# Swaps in an antibody Fv against a tRNA-ribosyltransferase family protein

The target, a tRNA-ribosyltransferase family protein from uncultured Fibrobacter sp.: MKTPPPPTLQCRGVGTPWNLPELIKRGVDMFDCILPAKNAQDGLVYTSRGVLRYKNAKFADDNRPLDPECDCHCCRNYTRAYVRHLFKTKEPLGWTLSTLHNLHFYLHLMQQARDHIEAGDFEDWSDKIIPQLQQEAE

The starting Fv (heavy chain H: and light chain L:, each numbered sequentially): VH: EVQLVESGGGLVQPGGSLRLSCAASGFTFRSYFMTWVRQAPGKGLEWVSVIFFSGSANYADSVKGRFTISRHNSKNTLFLQMNSLRAEDTAVYYCARMTGELSMDVWGQGTTVTVSS VL: DIQMTQSPSSLSASVGDRVTITCRASQSVIPFLNWYQQKPGKAPKLLIFAGMLLHTGAPSRFSGSGSGTDFTLTISSLQPEDFATYYCQQSDISLGATFGQGTKLEIK

Computed backbone of the complex, before any changes:
Amino acid sequence: MKTPPPPTLQCRGVGTPWNLPELIKRGVDMFDCILPAKNAQDGLVYTSRGVLRYKNAKFADDNRPLDPECDCHCCRNYTRAYVRHLFKTKEPLGWTLSTLHNLHFYLHLMQQARDHIEAGDFEDWSDKIIPQLQQEAE
Amino acid sequence: EVQLVESGGGLVQPGGSLRLSCAASGFTFRSYFMTWVRQAPGKGLEWVSVIFFSGSANYADSVKGRFTISRHNSKNTLFLQMNSLRAEDTAVYYCARMTGELSMDVWGQGTTVTVSS
Amino acid sequence: DIQMTQSPSSLSASVGDRVTITCRASQSVIPFLNWYQQKPGKAPKLLIFAGMLLHTGAPSRFSGSGSGTDFTLTISSLQPEDFATYYCQQSDISLGATFGQGTKLEIK
Repeated sequence: MKTPPPPTLQCRGVGTPWNLPELIKRGVDMFDCILPAKNAQDGLVYTSRGVLRYKNAKFADDNRPLDPECDCHCCRNYTRAYVRHLFKTKEPLGWTLSTLHNLHFYLHLMQQARDHIEAGDFEDWSDKIIPQLQQEAE
Repeated sequence: EVQLVESGGGLVQPGGSLRLSCAASGFTFRSYFMTWVRQAPGKGLEWVSVIFFSGSANYADSVKGRFTISRHNSKNTLFLQMNSLRAEDTAVYYCARMTGELSMDVWGQGTTVTVSS
Repeated sequence: DIQMTQSPSSLSASVGDRVTITCRASQSVIPFLNWYQQKPGKAPKLLIFAGMLLHTGAPSRFSGSGSGTDFTLTISSLQPEDFATYYCQQSDISLGATFGQGTKLEIK
């Protein structure tokens, strides 16, 4: 092993967020936007606290952003309740916002993985973040 | 204020080489993808290359193998090394930053490359 | 290799007109299509991002719509300063970025 080369910030194929840190460590260097876009259109977004199924009725009055720790256009300007409403009424904006959130989240996570590889604390960071990504967000 | 300033354009003979620079200021340069886009006289915009956070890159087929994009994150500078230049490479070359939503929200003023005998 | 074809290539219109420019892709655009405005001698400016979102500072008379392979930029009431060339653009990190050939909008 195994000083890995510096990762390239591309991810290809079927990569859920909790698989991305290890793929980045192994030098995966191509990004395919299909998976984050398809999942967003199906009502699933990724957050720093796990998977958020934003169409669920429990979010009907939730005034938080999709991810309070995210600074994408959606999280800066819109709430979970509003995105859920747009989805239920079939407004194209709902799918646009959830898709841009998932893309932003993937790119940010890839940058975090690179930063932690450069800092030398990747394994500690990865061990902490993976369970957080896999849970259901509340 | 976010700014991008290109330099290094000029007149060069076919087969020659030229290196373009783009100086960035007003933002965290290492946190953005960066691109080169060119425009031949009287023509539309043509994407040339993108460089990712890590320094890996993609290229348009028309320049692949001849052009190399690179970046110095500590100096906030983007480069385009252009080798084996052809007349059809004559254009204004713009650098642009690419957002996390994959749009080019800030552009430089452009630098002109002319490939002619 | 995605190809982006704009229609029309040029058009003339009067101040106050509603103007529609279309962009057609040879394959579905994933994730987003963007629109840029370029005036003669100037760098392009981002106008619409993510297909339908107005870039900060762009006039509200501009709107974007469409999905898949067919996208539209609309100017609801043309102003004298809207005389420019408009480009659609798709970014796919795996395939690179592709611009349409441009639509030149002239004042009648």

All target–binder structures here are computed, so every binding outcome is a prediction rather than a measurement.

## H:E101D

H:E101, in CDR-H3, rests against target L100. What happens when it is shortened to aspartate?

Predicted affinity falls, and the starting design remains the parent. H:D101 only grazes target L100, and L:P31 loses target C33. Since the charge is unchanged, side-chain length probably matters.

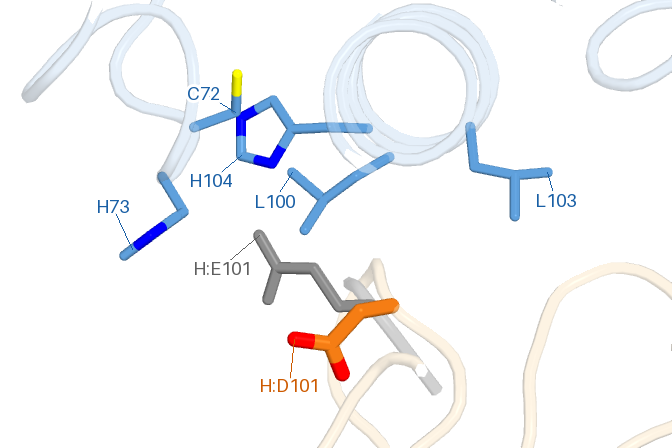
H:E101D near target H73, L100 and H104, with the old side chain gray, the new one orange and target residues blue. The close-ups each come from a single predicted structure, whose polar contacts are dashed; the discussion ignores those that don't recur across predictions.

## H:E101S and L:I30V

H:E101 meets target L100, while L:I30 in CDR-L1 touches target C33 and I34. How do serine and valine, respectively, compare?

The predicted effect is strongly negative. This variant cannot be placed reliably on the target, so its contacts are unknown. Both swaps shorten side chains, which may cost packing.

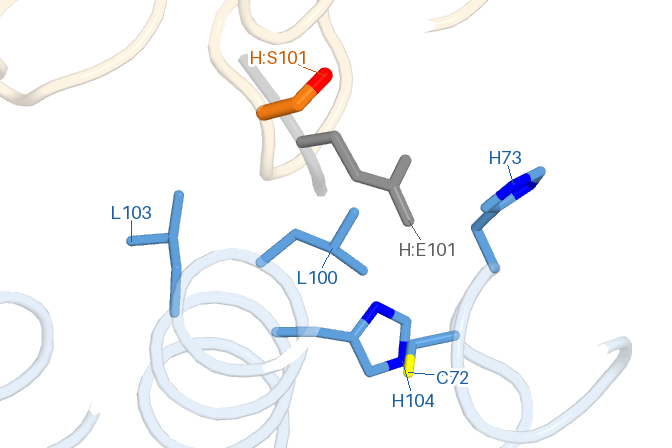
H:E101S, overlaid on the parent's pose, near target H73, L100 and H104.

## H:S54D and L:I30G

H:S54 in CDR-H2 lies against target R114. What if it becomes aspartate while L:I30, beside target C33 and I34, becomes glycine?

Predicted affinity falls sharply, and no trustworthy pose emerges. Aspartate might complement the arginine, but any benefit could be outweighed by burying a charge or losing the isoleucine.

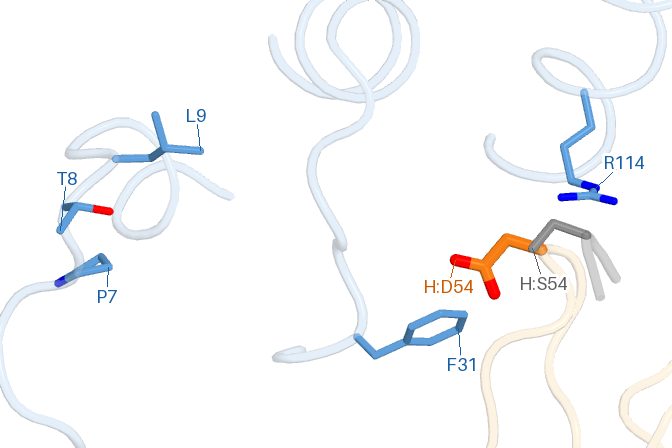
H:S54D with target P7, T8 and R114.

## H:F53K and H:E101D

H:F53 in CDR-H2 contacts target Q111. How does lysine there combine with aspartate at H:E101, next to target L100?

The modelled interface deteriorates. The binder shifts, H:K53 hardly reaches target Q111, and H:R30 loses its salt bridge to target D115. H:D101 does meet target L100 this time, so losing that contact cannot explain both aspartate results.

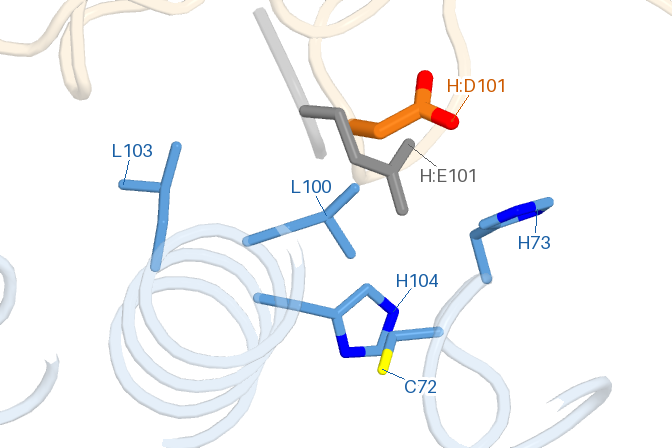
H:E101D among target H73, L100 and L103.

## H:S54K and L:F32G

H:S54 touches target R114, and L:F32 in CDR-L1 covers target T99 and L100. What do lysine and glycine, respectively, do?

They bring a steep fall in predicted affinity, with no dependable placement. Lysine may repel the arginine, and glycine removes a ring from a helix contact; either could be responsible.

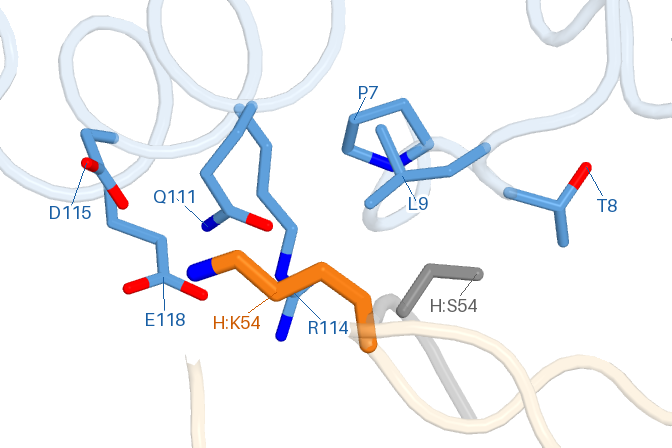
H:S54K, overlaid on the parent's pose, near target R114, D115 and E118.

## H:F52H and L:L53T

H:F52 in CDR-H2 meets target Q10, and L:L53 in CDR-L2 meets target H73 and T96. What follows from swapping them for histidine and threonine?

The modelled interface deteriorates badly, leaving the pose uncertain. Both swaps add polarity, which may suit these packing positions poorly.

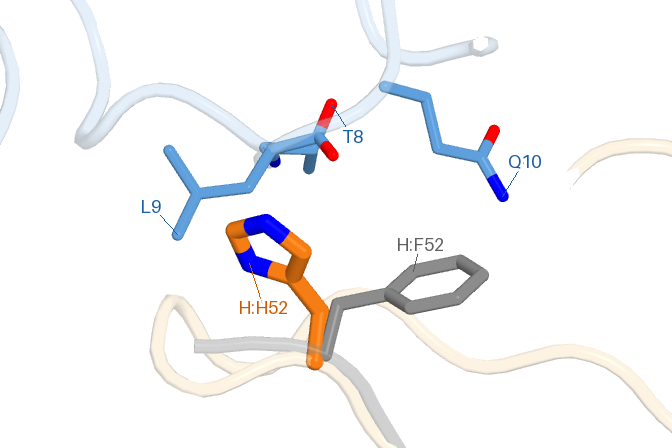
H:F52H, overlaid on the parent's pose, beside target T8, L9 and Q10.

## H:S54F

What happens when H:S54, against target R114, becomes phenylalanine with no other swap?

Predicted affinity rises, and this variant becomes the parent. H:F54 keeps target R114 and reaches target I24 and D29. Backbone hydrogen bonds link H:F54, H:G55 and H:S56 to target D29. The ring probably fills a partly hydrophobic space and settles the loop against the aspartate.

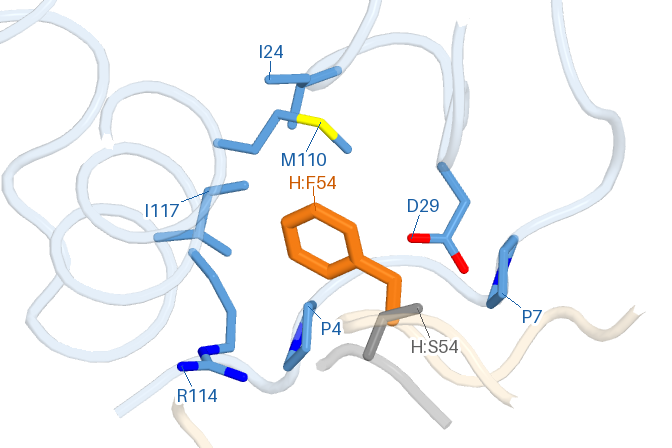
H:S54F with target I24, D29, R114 and I117.

## H:F52Y and H:G55T

In this parent's CDR-H2, H:F52 touches target Q10 and M30, and H:G55 makes a backbone hydrogen bond with target D29. How do tyrosine and threonine fare in their places?

The predicted effect is negative. H:Y52 retains only target M30, H:T55 makes no lasting contact, and H:F54 loses target I24. The loop may need glycine's backbone freedom, though tyrosine's hydroxyl could also disturb it.

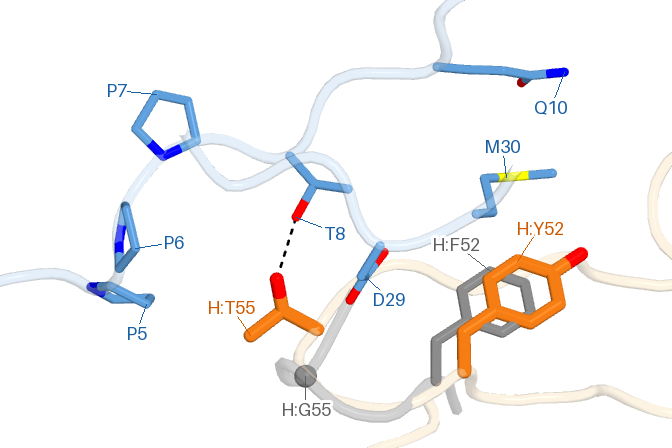
H:F52Y and H:G55T near target Q10, D29 and M30.

## H:F54E and L:M52I

H:F54 contacts target I24, D29 and R114, while L:M52 in CDR-L2 lies against target P92, L93 and T96. What if they become glutamate and isoleucine?

Predicted affinity falls steeply, and the complex is too uncertain to assign contacts. Glutamate may be unwelcome near target I24 and D29, and branched isoleucine may fit less readily than flexible methionine.

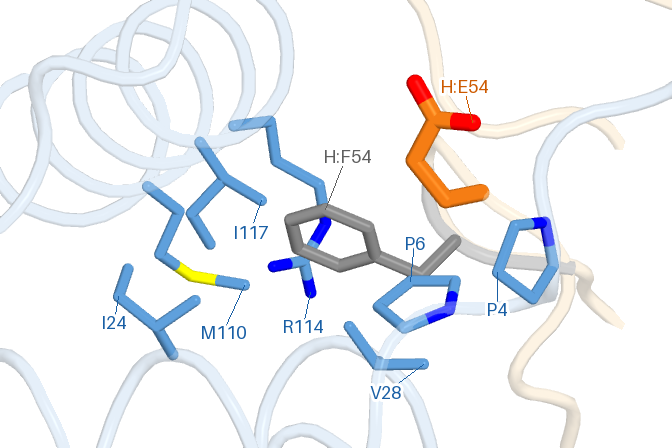
H:F54E with target I24, M110, R114 and I117.

## H:S31T and H:F53I

H:S31 in CDR-H1 just brushes target Q111, and H:F53 rests on target M110 and Q111. How does the site respond to threonine and isoleucine, respectively?

The modelled interface deteriorates markedly. H:T31 engages target Q111, while H:I53 keeps target M110 and adds a backbone hydrogen bond with target R114. However, H:F52 and H:A57 both lose target Q10. These exchanges do not readily explain so large a drop.

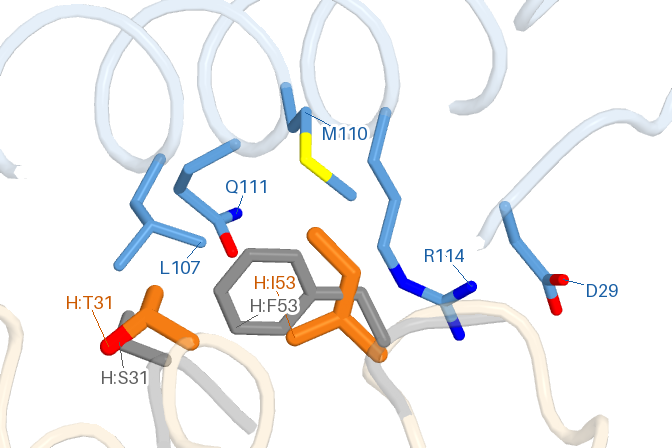
H:F53I and H:S31T beside target M110, Q111 and R114.

## H:M98L and H:G100L

In CDR-H3, H:M98 has no stable target contact, and H:G100 only skims target L103, H104 and L107. What does leucine at both positions do?

The predicted effect is positive, and both swaps join the parent. H:L100 nestles against target H104, L107, H108 and Q111, and H:E101 gains target H104. Filling space along this helix is the likely benefit, although H:L98, still without steady contact, could help indirectly.

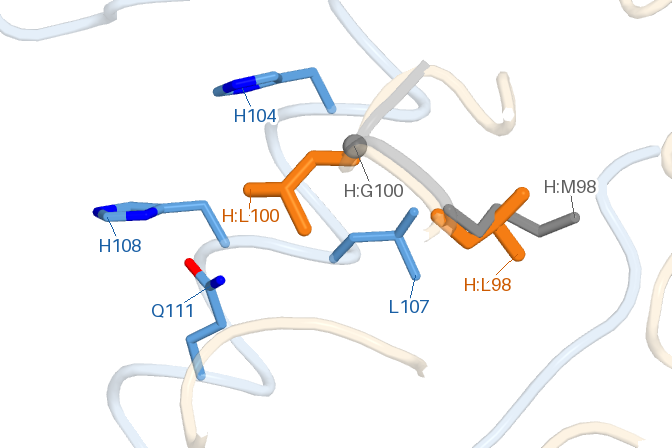
H:G100L and H:M98L with target H104, L107, H108 and Q111.

## H:F54S and H:L100G

H:F54 now touches target I24, D29, R114 and I117, and H:L100 lies along the helix around target L107. What happens when both revert to their starting residues?

Predicted affinity falls. H:S54 hydrogen-bonds to target D29 but misses both isoleucines, and H:G100 scarcely reaches the helix. The polar contact apparently cannot make up for the combined loss of hydrophobic bulk.

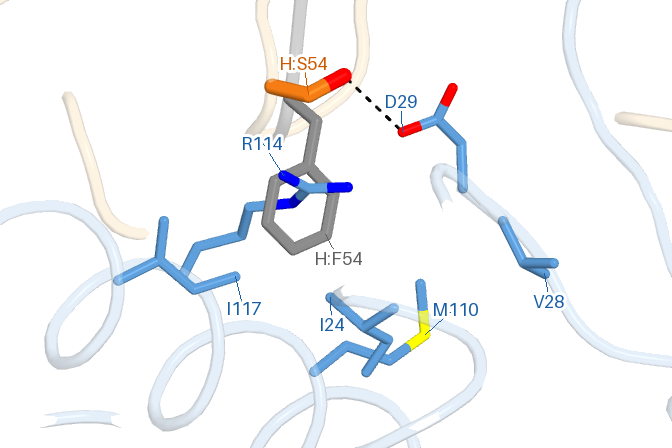
H:F54S near target I24, D29, R114 and I117.

## H:F53W and H:F54Q

H:F53 sits on target M110 and Q111, while H:F54 reaches target I24, D29, R114 and I117. How does a tryptophan–glutamine pair compare?

The modelled interface deteriorates. H:W53 adds target L107 and R114, but H:Q54 keeps only target R114. The larger ring seemingly fails to repay its neighbor's losses, though its own effect is not isolated.

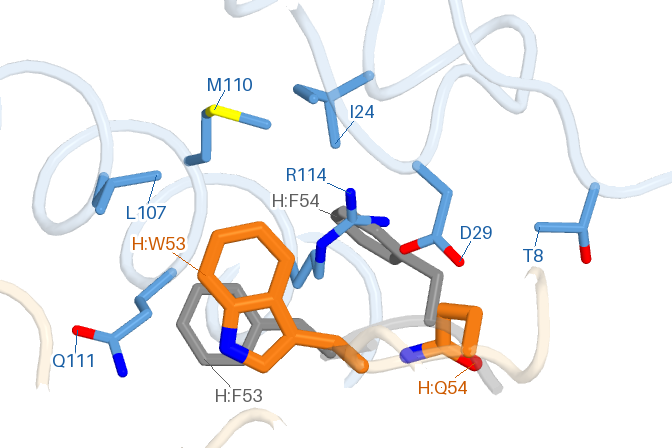
H:F54Q and H:F53W among target I24, D29, M110 and R114.

## H:F33H and L:F49A

H:F33 in CDR-H1 contacts target M30 and L107, and framework residue L:F49 contacts target H73 and L100. What if they become histidine and alanine?

The result is a large fall in predicted affinity. H:H33 only grazes target F31 and L107, and L:A49 has no consistent contact. Lost hydrophobic packing probably outweighs a new hydrogen bond from H:E101 to target H104.

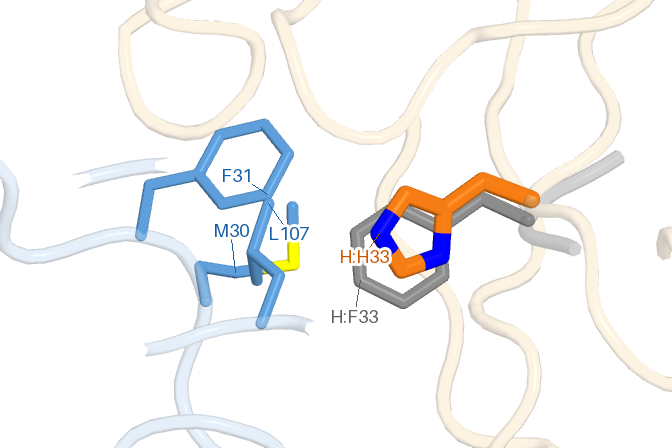
H:F33H beside target M30, F31 and L107.

## L:L53R and L:D92H

L:L53 lies against target H73, T96 and L97, whereas L:D92 in CDR-L3 makes no lasting contact. What do arginine and histidine, respectively, change?

The predicted effect is strongly negative, and the binder's placement is unresolved. As with the earlier threonine, replacing L:L53 with something polar may spoil its packing, but both variants carry another swap.

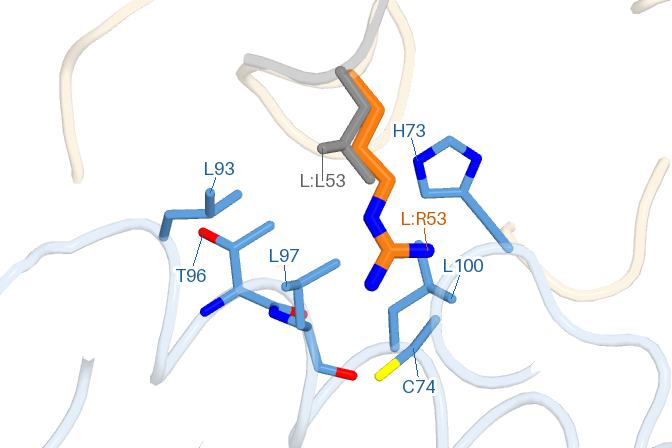
L:L53R, overlaid on the parent's pose, near target H73, T96 and L97.

## L:P31I and L:S94R

L:P31 in CDR-L1 touches target T99, and L:S94 in CDR-L3 touches target Q10. How do isoleucine and arginine fare in their places?

The modelled interface improves, and both swaps are kept. L:I31 spreads over target W95, T96, T99 and L100, and L:I30 gains target I34. L:R94 lies against target D32 but also near the like-charged target R12. Broader helix coverage plausibly helps, though neither swap is tested alone.

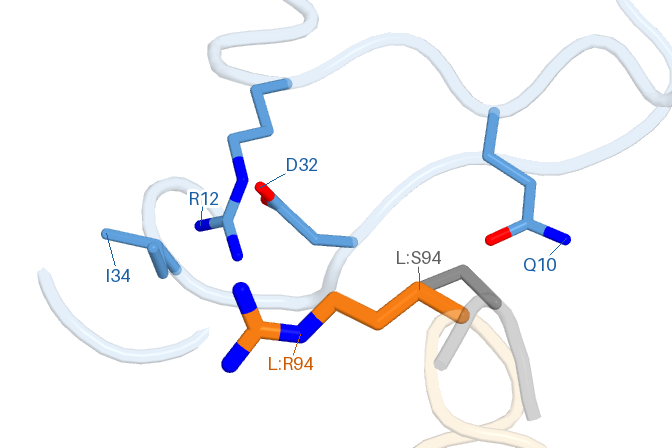
L:S94R with target Q10, R12, D32 and I34.

## H:S54F, H:M98L, H:G100L, L:P31I and L:S94R together

The best design carries these five swaps, and its predicted affinity is far above that of the start.

Its sequence: VH: EVQLVESGGGLVQPGGSLRLSCAASGFTFRSYFMTWVRQAPGKGLEWVSVIFFFGSANYADSVKGRFTISRHNSKNTLFLQMNSLRAEDTAVYYCARLTLELSMDVWGQGTTVTVSS VL: DIQMTQSPSSLSASVGDRVTITCRASQSVIIFLNWYQQKPGKAPKLLIFAGMLLHTGAPSRFSGSGSGTDFTLTISSLQPEDFATYYCQQSDIRLGATFGQGTKLEIK

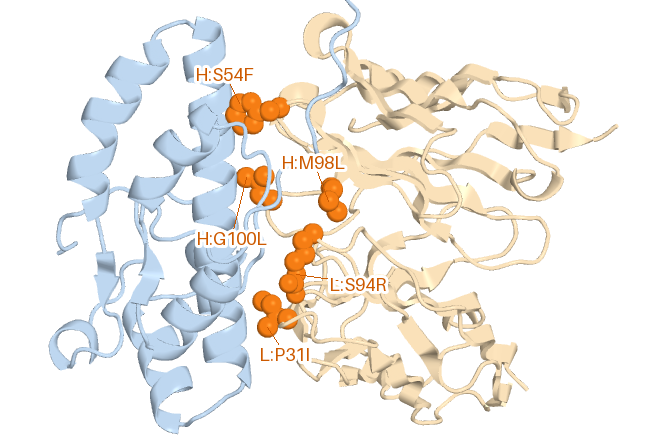
The final complex, with the target pale blue, the binder pale orange and side chains that differ from the start as orange spheres.

## What this target wants from a binder

The predictions favor hydrophobic side chains along the target's helices. On the heavy chain, the clearest case is H:F54, beside target I24, M110 and I117. The favored design also has leucines H:L100 and H:L102 around target L107, and rings at H:F33, H:F52 and H:F53 that together cover target M30, L107 and M110. On the light chain, L:I30, L:I31, L:F32, L:F49, L:M52 and L:L53 provide nonpolar surface for target C33, H73 and the helix around T96.

Polar contacts complete the modelled interface: H:R30 forms salt bridges with target D115 and E118, the loop around H:G55 hydrogen-bonds to target D29, and H:E101 is preferred over the shorter aspartate.

The predictions discourage shrinking the hydrophobic contacts, making them polar or charged, or replacing H:G55. Most of those warnings come from paired swaps, so they apply more firmly to the pattern than to any single position.